# Substitutions in a minibinder against nucleoside 2-deoxyribosyltransferase

The target is nucleoside 2-deoxyribosyltransferase from the Patescibacteria group.

Target sequence: MKYQYCIVSRWRNRKQVEELTQQIRKKNKTVYSFIEGDGANYALKDSEQKYEPEEFMKKYESIPDWKNDPRVSEIFKIDMDALKNSENVILLLPAGKSAHIEAGAAYGLGKKCIVIGEQKETESLYLIFDEFYTTSDDFIQSLN

Starting binder sequence: MSEENKAFVREQLRLDISPTLMLHLLVQRGLTTPEKQIVVEELEREVDALDEREDAQGIRRWAS

Predicted starting complex, target first:
């Protein structure tokens, strides 16, 4: 395994993902997240360019047939590879549909799934998670 | 930031698309500069406020 942990969440939660990443690393654990990983490198490489942002937008103005677009396929592969290369997958709430899909995929891949945050509603599918923590601090305190 | 880019970003934020895809789209549209990120964060606050209003009204959403 390349990583001990992979954090999945929504874009709007990225500051909390960054904080959790640093906390995990302070415990001498390896961690992947979308902030620092292969996605950031791919976005830069796909640009293939050192030109103004306006020129970049003209080149990639739309993704009209996204289901067949190789860039979308590569982004999907990056997300799935992060799960495959990790021992544990952490869903950091609040999160949306993409992060929940990733957690489900991680469960299907046989990964240990962990959720951090409050889930008030009864949801039977949350039993994909092996461990439940109310806060990131609670999770970090559980680490050796 | 253009109104077209604002509408695009707002929609992606509401959809909670993969953050890997989100980063890619922001880079493609030249929206990762500090001045553009101020606007993106404003749009994030708008979407957060909408989520909170829908919660208060009892509208089911994707998990919060």
């Amino acid at each position: 395994m390349k990583y001990q942990y992979c954090i999945v969440s929504r874009w709007r939660n990225r500051k909390q993902v960054e904080e959790l990443t640093q906390q995990i690393r302070k415990k001498n654990k390896t961690v992947y997240s979308f902030i620092e990983g292969d996605g950031a490198n791919y976005a830069l490489k796909d640009s293939e360019q050192k030109y103004e942002p306006e020129e970049f937008m003209k080149k990639y103005e739309s993704i009209p047939d996204w289901k067949n677009d190789p860039r979308v396929s590569e982004i999907f592969k990056i997300d799935m590879d992060a799960l495959k290369n990790s021992e544990n997958v952490i869903l950091l709430l609040p999160a949306g549909k993409s992060a929940h899909i990733e957690a489900g995929a991680a469960y299907g891949l046989g990964k240990k799934c962990i959720v951090i945050g409050e889930q008030k509603e009864t949801e039977s599918l949350y039993l994909i998670f092996d461990e439940f923590y109310t806060t990131s601090d609670d999770f970090i305190q559980s680490l050796n | 930031m253009s109104e077209e880019n604002k509408a695009f970003v707002r929609e992606q934020l509401r959809l909670d698309i993969s953050p890997t895809l989100m980063l890619h789209l922001l880079v493609q549209r030249g929206l990762t500069t500090p001045e553009k990120q101020i606007v993106v964060e404003e749009l994030e606050r708008e979407v957060d406020a909408l989520d909170e209003r829908e919660d208060a009204q009892g509208i089911r959403r994707w998990a919060s």

All structures here are predictions, and each binding outcome is computed from them rather than measured.

Trial 1. The substitution A63R alters the binder's C-terminal loop, where alanine rests against target H100. Predicted binding is improved, and the variant becomes the working design. R63 has no stable partner on the target, and binder Q28 loses its contact with target Y60, so the contacts do not explain the gain.

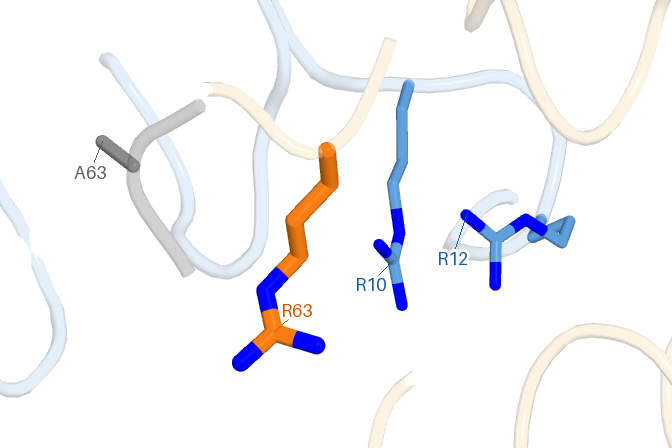
A63R near target R10 and R12, with the earlier binder overlaid on the new pose; the old side chain is gray, the new one orange and target residues blue. Only one of the repeated predictions is pictured each time, with dashes for its possible hydrogen bonds; the discussion ignores those that don't recur across predictions.

Trial 2. D16V replaces a loop aspartate that lies against target R10 and G96, forms a salt bridge with R12 and makes a backbone hydrogen bond to S98. Predicted binding is greatly reduced, and D16 stays. The variant cannot be placed reliably on the target. A hydrophobic, branched valine probably suits neither the nearby arginines nor the shape of this loop.

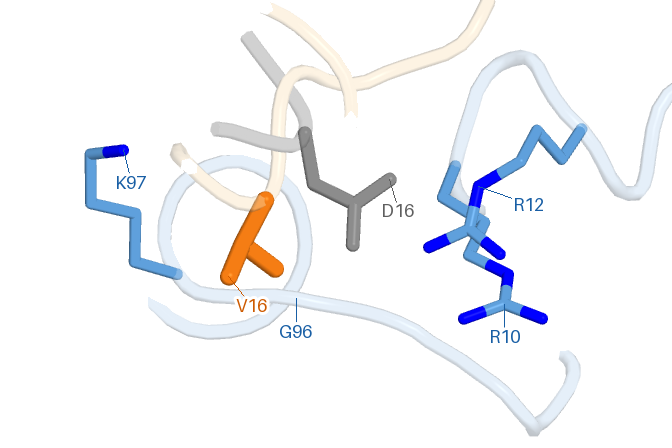
D16V overlaid on the earlier pose, with target R10, R12, G96 and K97.

Trial 3. In the binder's third helix, Q37M changes a glutamine that only grazes target R14. Predicted binding is essentially unchanged, and the substitution is not kept. Methionine brushes target W11 and R14, while binder E41 gains a salt bridge to R14. The position seems too peripheral for this exchange to matter.

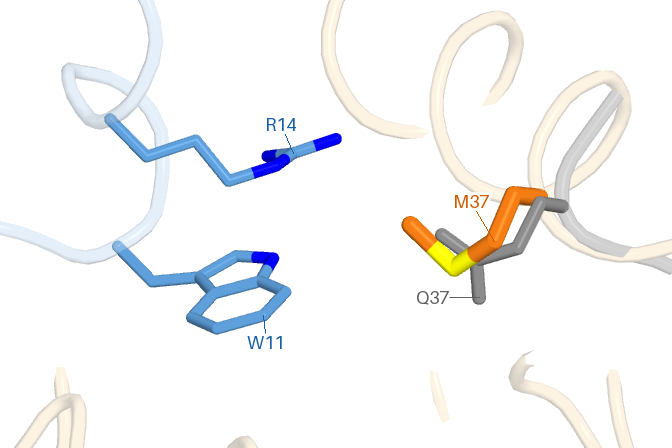
Q37M beside target W11 and R14.

Trial 4. I17V shortens a binder loop residue in marginal contact with target S98. The modelled interface deteriorates, so isoleucine remains. Valine meets S98 just as lightly, but binder D16 loses its backbone hydrogen bond to that serine, and binder R60 its salt bridge to target E121. Isoleucine's extra bulk may support the loop, though the lost bonds need not be the cause.

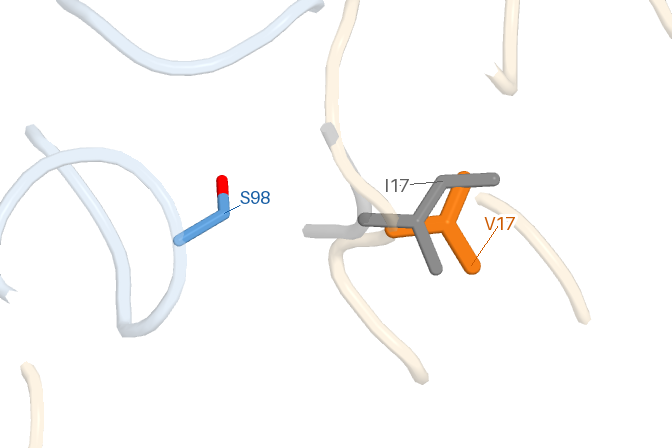
I17V next to target S98.

Trial 5. P19D replaces the proline at the start of the binder's second helix, which nestles against target R10, W11 and F34. Predicted binding is sharply reduced, and proline is retained. Aspartate still touches W11 and F34 and hydrogen bonds to the W11 backbone, but binder D48 loses its salt bridge to target R10. Binder I17, T20 and Q28 gain contacts, which apparently cannot offset placing a charge where a rigid, nonpolar ring met aromatic side chains.

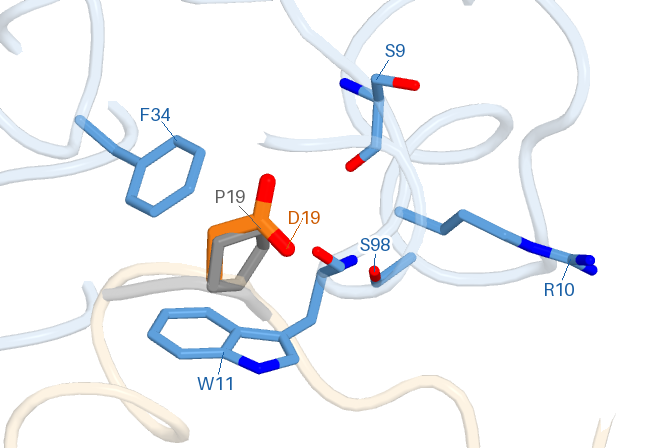
P19D among target S9, R10, W11, F34 and S98.

Trial 6. K36D reverses the charge of a third-helix lysine that pairs with target E54. Predicted binding is reduced, and the working design keeps K36. Aspartate finds no lasting contact, and the salt bridge from binder R60 to target E121 also disappears. The likely cost is the lost attraction to E54, which another acid cannot supply.

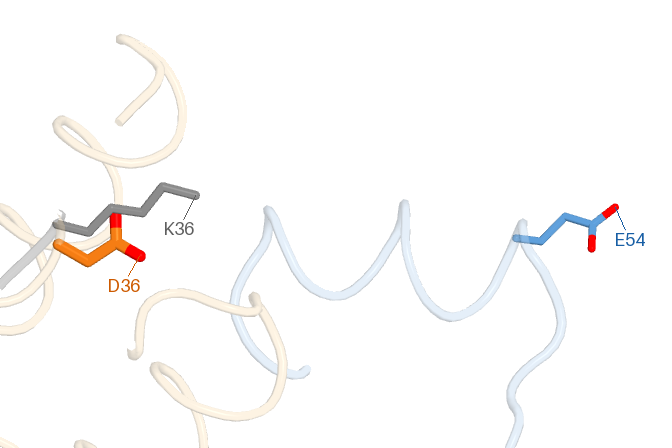
K36D with target E54.

Trial 7. Q12I changes a first-helix glutamine that has no persistent contact with the target. Predicted binding is about the same, so Q12 stays. Isoleucine is equally uninvolved, but the nearby loop shifts its bonds. Binder D16 trades its salt bridge to target R12 and backbone bond to S98 for contacts with K97, and the backbone of binder I17 bonds to S98 instead. Binder R60 again parts from target E121, suggesting that this pair is dispensable.

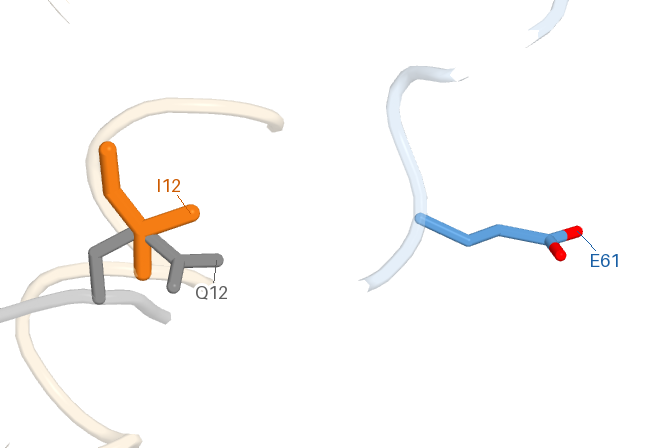
Q12I shown with target E61.

Trial 8. L13Y puts an aromatic ring in the first helix, where leucine leans on target R12. The modelled interface deteriorates, and the variant is set aside. Tyrosine reaches target W11 as well as R12, and binder I17 and R29 gain hydrogen bonds. However, binder D16 loses its salt bridge to R12 and binder E44 its hydrogen bond to W11. The larger ring may crowd these polar interactions.

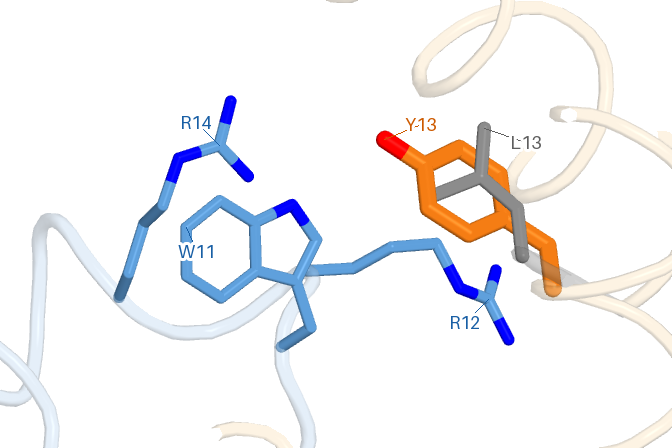
L13Y beside target W11, R12 and R14.

Trial 9. W62Y exchanges one aromatic residue for another in the C-terminal loop, where tryptophan lies against target H100. Predicted binding is greatly reduced, and W62 remains. No dependable model of the complex emerges. Tyrosine's smaller ring plausibly covers too little surface to anchor this end of the binder.

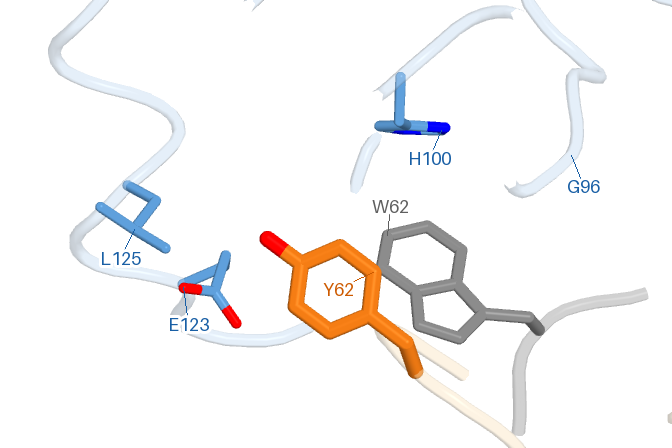
W62Y overlaid on the earlier pose, with target G96, H100, E123 and L125.

Trial 10. N5Y enlarges a first-helix asparagine that scarcely reaches target F56. The result is a large reduction in predicted binding, and N5 is kept. The variant's placement is uncertain. So faint an original contact does not explain the loss, although a bulky ring might disturb how the helix sits.

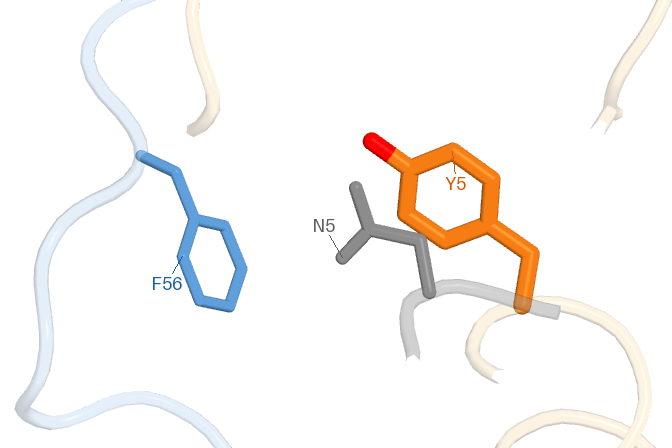
N5Y superimposed on the earlier pose, near target F56.

Trial 11. L25R introduces a charge into the second helix, at a leucine that contacts target I63. Predicted binding is severely reduced, so leucine stays. The prediction settles on no clear binding arrangement. Arginine probably fits poorly because its charged end needs water or a polar partner, and an isoleucine side chain offers neither.

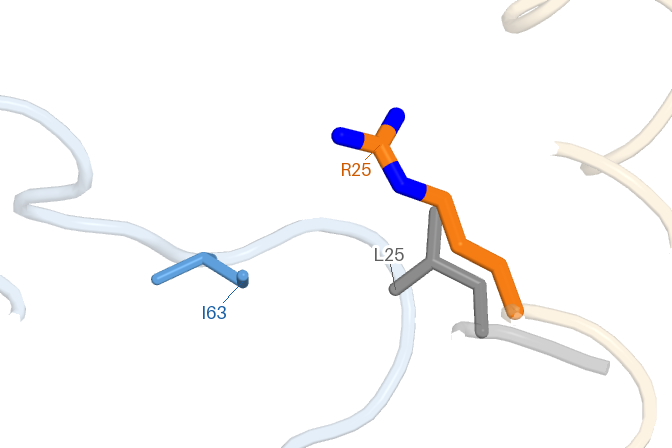
L25R overlaid on the earlier pose, beside target I63.

Trial 12. H24F replaces a second-helix histidine that touches target Y42, D46 and I75 and hydrogen bonds to D46. The modelled interface improves, and F24 joins R63 in the working design. Phenylalanine sits among target Y42, A43, I63, R71 and I75. Binder T20 and L23 gain contacts with target G39 and L44, respectively, and the backbone of binder I17 bonds to target S98. Fuller packing in this largely nonpolar pocket appears to outweigh the loss of hydrogen bonds from binder H24 and Q28 to target D46.

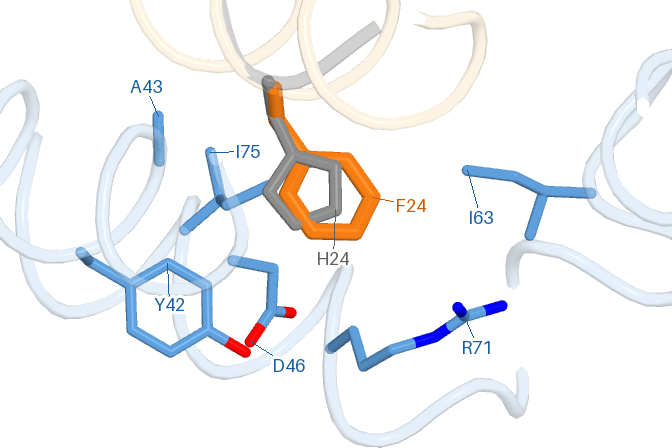
H24F among target Y42, A43, D46, I63, R71 and I75.

Trial 13. L23F enlarges the neighboring binder leucine, which fits against target W11, A40, A43 and L44. Predicted binding is reduced, and L23 is retained. Phenylalanine has the same partners, and binder E4 and V27 even gain contacts, so the contacts give no clear cause. The site may simply accommodate leucine's shape better than a flat ring.

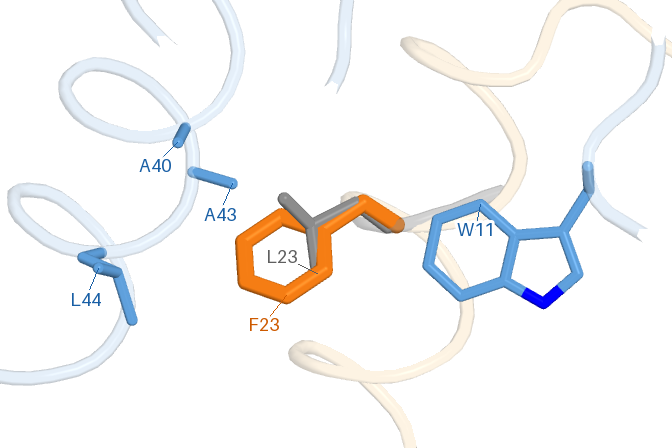
L23F with target W11, A40, A43 and L44.

Trial 14. F24A removes the second-helix ring lodged among target Y42, A43, I63, R71 and I75. The modelled interface deteriorates, and phenylalanine stays. Alanine reaches only A43. Together with the histidine comparison, this suggests that the pocket favors a side chain that is both large and nonpolar.

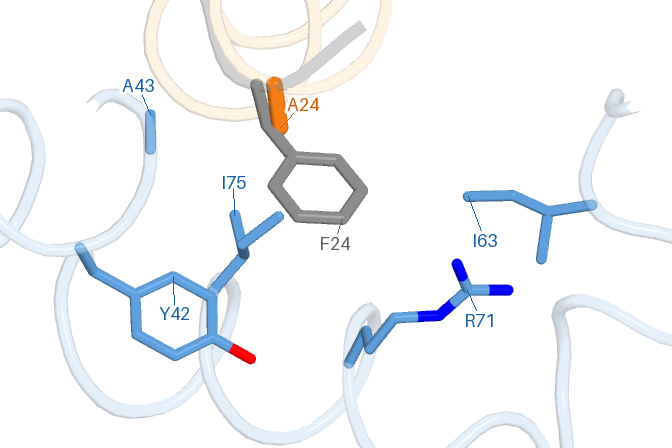
F24A among target Y42, A43, I63, R71 and I75.

Trial 15. E44N alters a third-helix glutamate that hydrogen bonds to target W11, rests on R12 and forms a salt bridge with R14. Predicted binding is reduced, so E44 remains. Asparagine keeps only the R12 contact; elsewhere, binder L13 meets target W11 and binder R60 loses its pairing with target E121. The shorter, neutral side chain presumably lacks the reach and charge to engage W11 and R14.

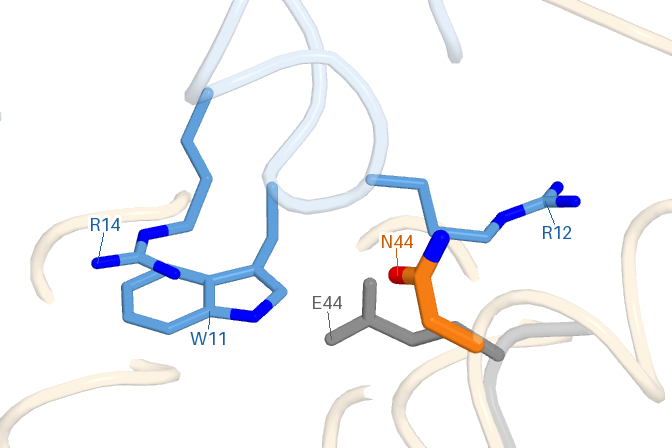
E44N beside target W11, R12 and R14.

Trial 16. L21V trims a second-helix leucine lying against target I75. The modelled interface deteriorates markedly, and the substitution is dropped. Valine still touches I75, but binder I17 loses its backbone bond to target S98, and binder L23 and W62 lose contact with target L44 and G96, respectively. These scattered changes suggest that leucine helps seat the whole binder in a way that valine, shorter and less suited to helices, cannot.

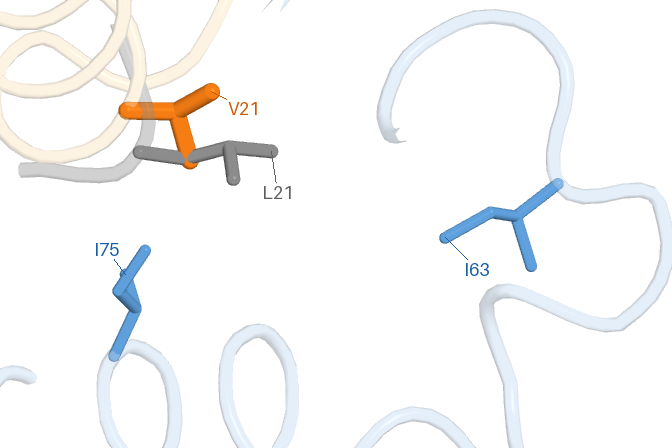
L21V near target I63 and I75.

Trial 17. F8M replaces a first-helix phenylalanine that only skims target E61. Predicted binding is greatly reduced, and the working design keeps F8. The variant has no trustworthy bound position. Target contacts cannot account for this, and the ring may instead be supporting the binder's own fold.

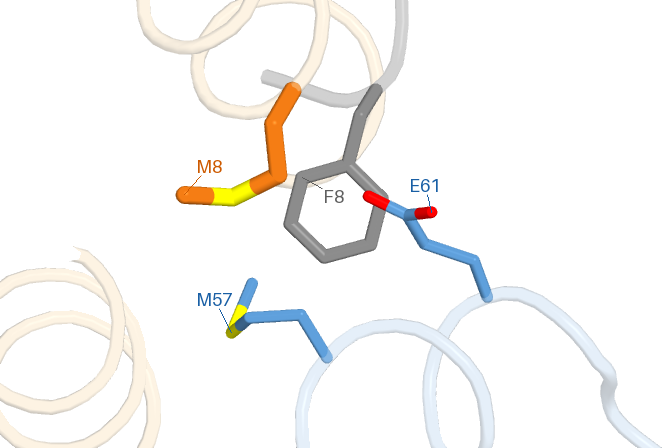
F8M superimposed on the earlier pose, with target M57 and E61.

Trial 18. L21E places an acid at the second-helix position where leucine meets target I75. Predicted binding is sharply reduced, and L21 stays. Glutamate keeps that contact and hydrogen bonds to target Y60. Binder F24 and L25 gain contacts, while binder I17, T20 and L23 lose some. Burying a charge here is probably costly, and the valine result implies that leucine's shape matters along with its nonpolar character.

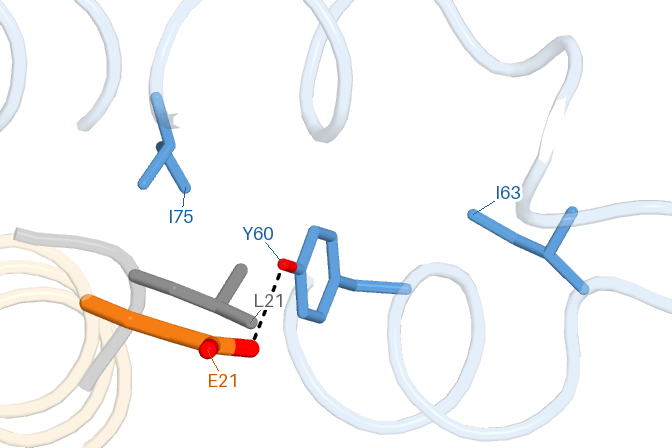
L21E with target Y60, I63 and I75.

Trial 19. L26M changes a second-helix leucine that rests on target W11. Predicted binding is effectively unchanged, and the substitution is not carried forward. Methionine preserves the contact, and binder D16 gains a salt bridge to target R10. Either nonpolar side chain seems adequate against this part of the tryptophan.

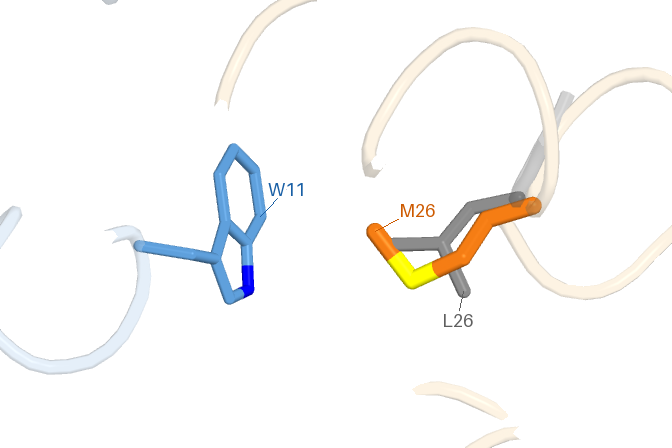
L26M beside target W11.

The best design overall carries A63R and H24F. Its complex is modelled with confidence, and its predicted binding is greatly improved over that of the starting binder.

Final binder sequence: MSEENKAFVREQLRLDISPTLMLFLLVQRGLTTPEKQIVVEELEREVDALDEREDAQGIRRWRS

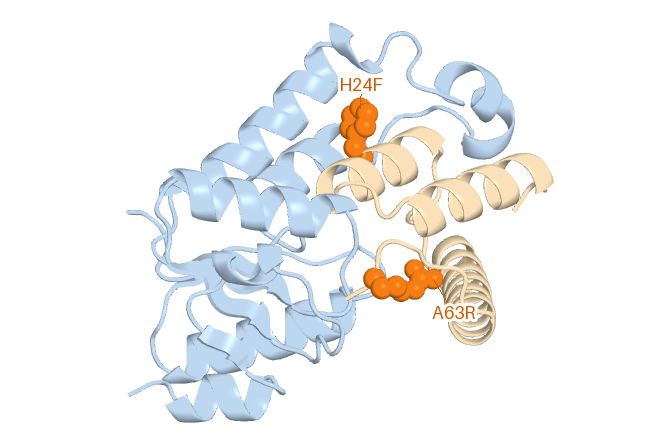
The final complex, with the target pale blue, the binder pale orange and the side chains introduced by H24F and A63R as orange spheres.

The predictions favor a binder whose second helix presents a closely fitted nonpolar face. Binder P19 meets target W11 and F34, binder L21 and L25 cover target I75 and I63, and a large hydrophobic ring at binder position 24 fills the pocket beside target Y42 and A43. Shape matters on this face: leucine is preferred to valine at position 21 and to phenylalanine at 23, whereas 26 accepts methionine. Charges at 19, 21 and 25 are best avoided, even where they add a hydrogen bond.

Around that face, the models favor complementary charge, with binder D16 and E44 facing target R12 and R14, and binder K36 facing target E54. Binder D48 and D51 also pair with target R12, and binder S18 and T20 hydrogen bond to target D79, although no trial tests these positions. Tryptophan is preferred to tyrosine at binder position 62, against target H100, as is leucine at 13, against target R12. Arginine is favored over alanine at binder position 63 without an evident contact to explain it. Finally, slight contact does not make a position free to change: binder Q12 and Q37 tolerate the substitutions tried, but the predictions favor leaving N5, F8 and I17 in place.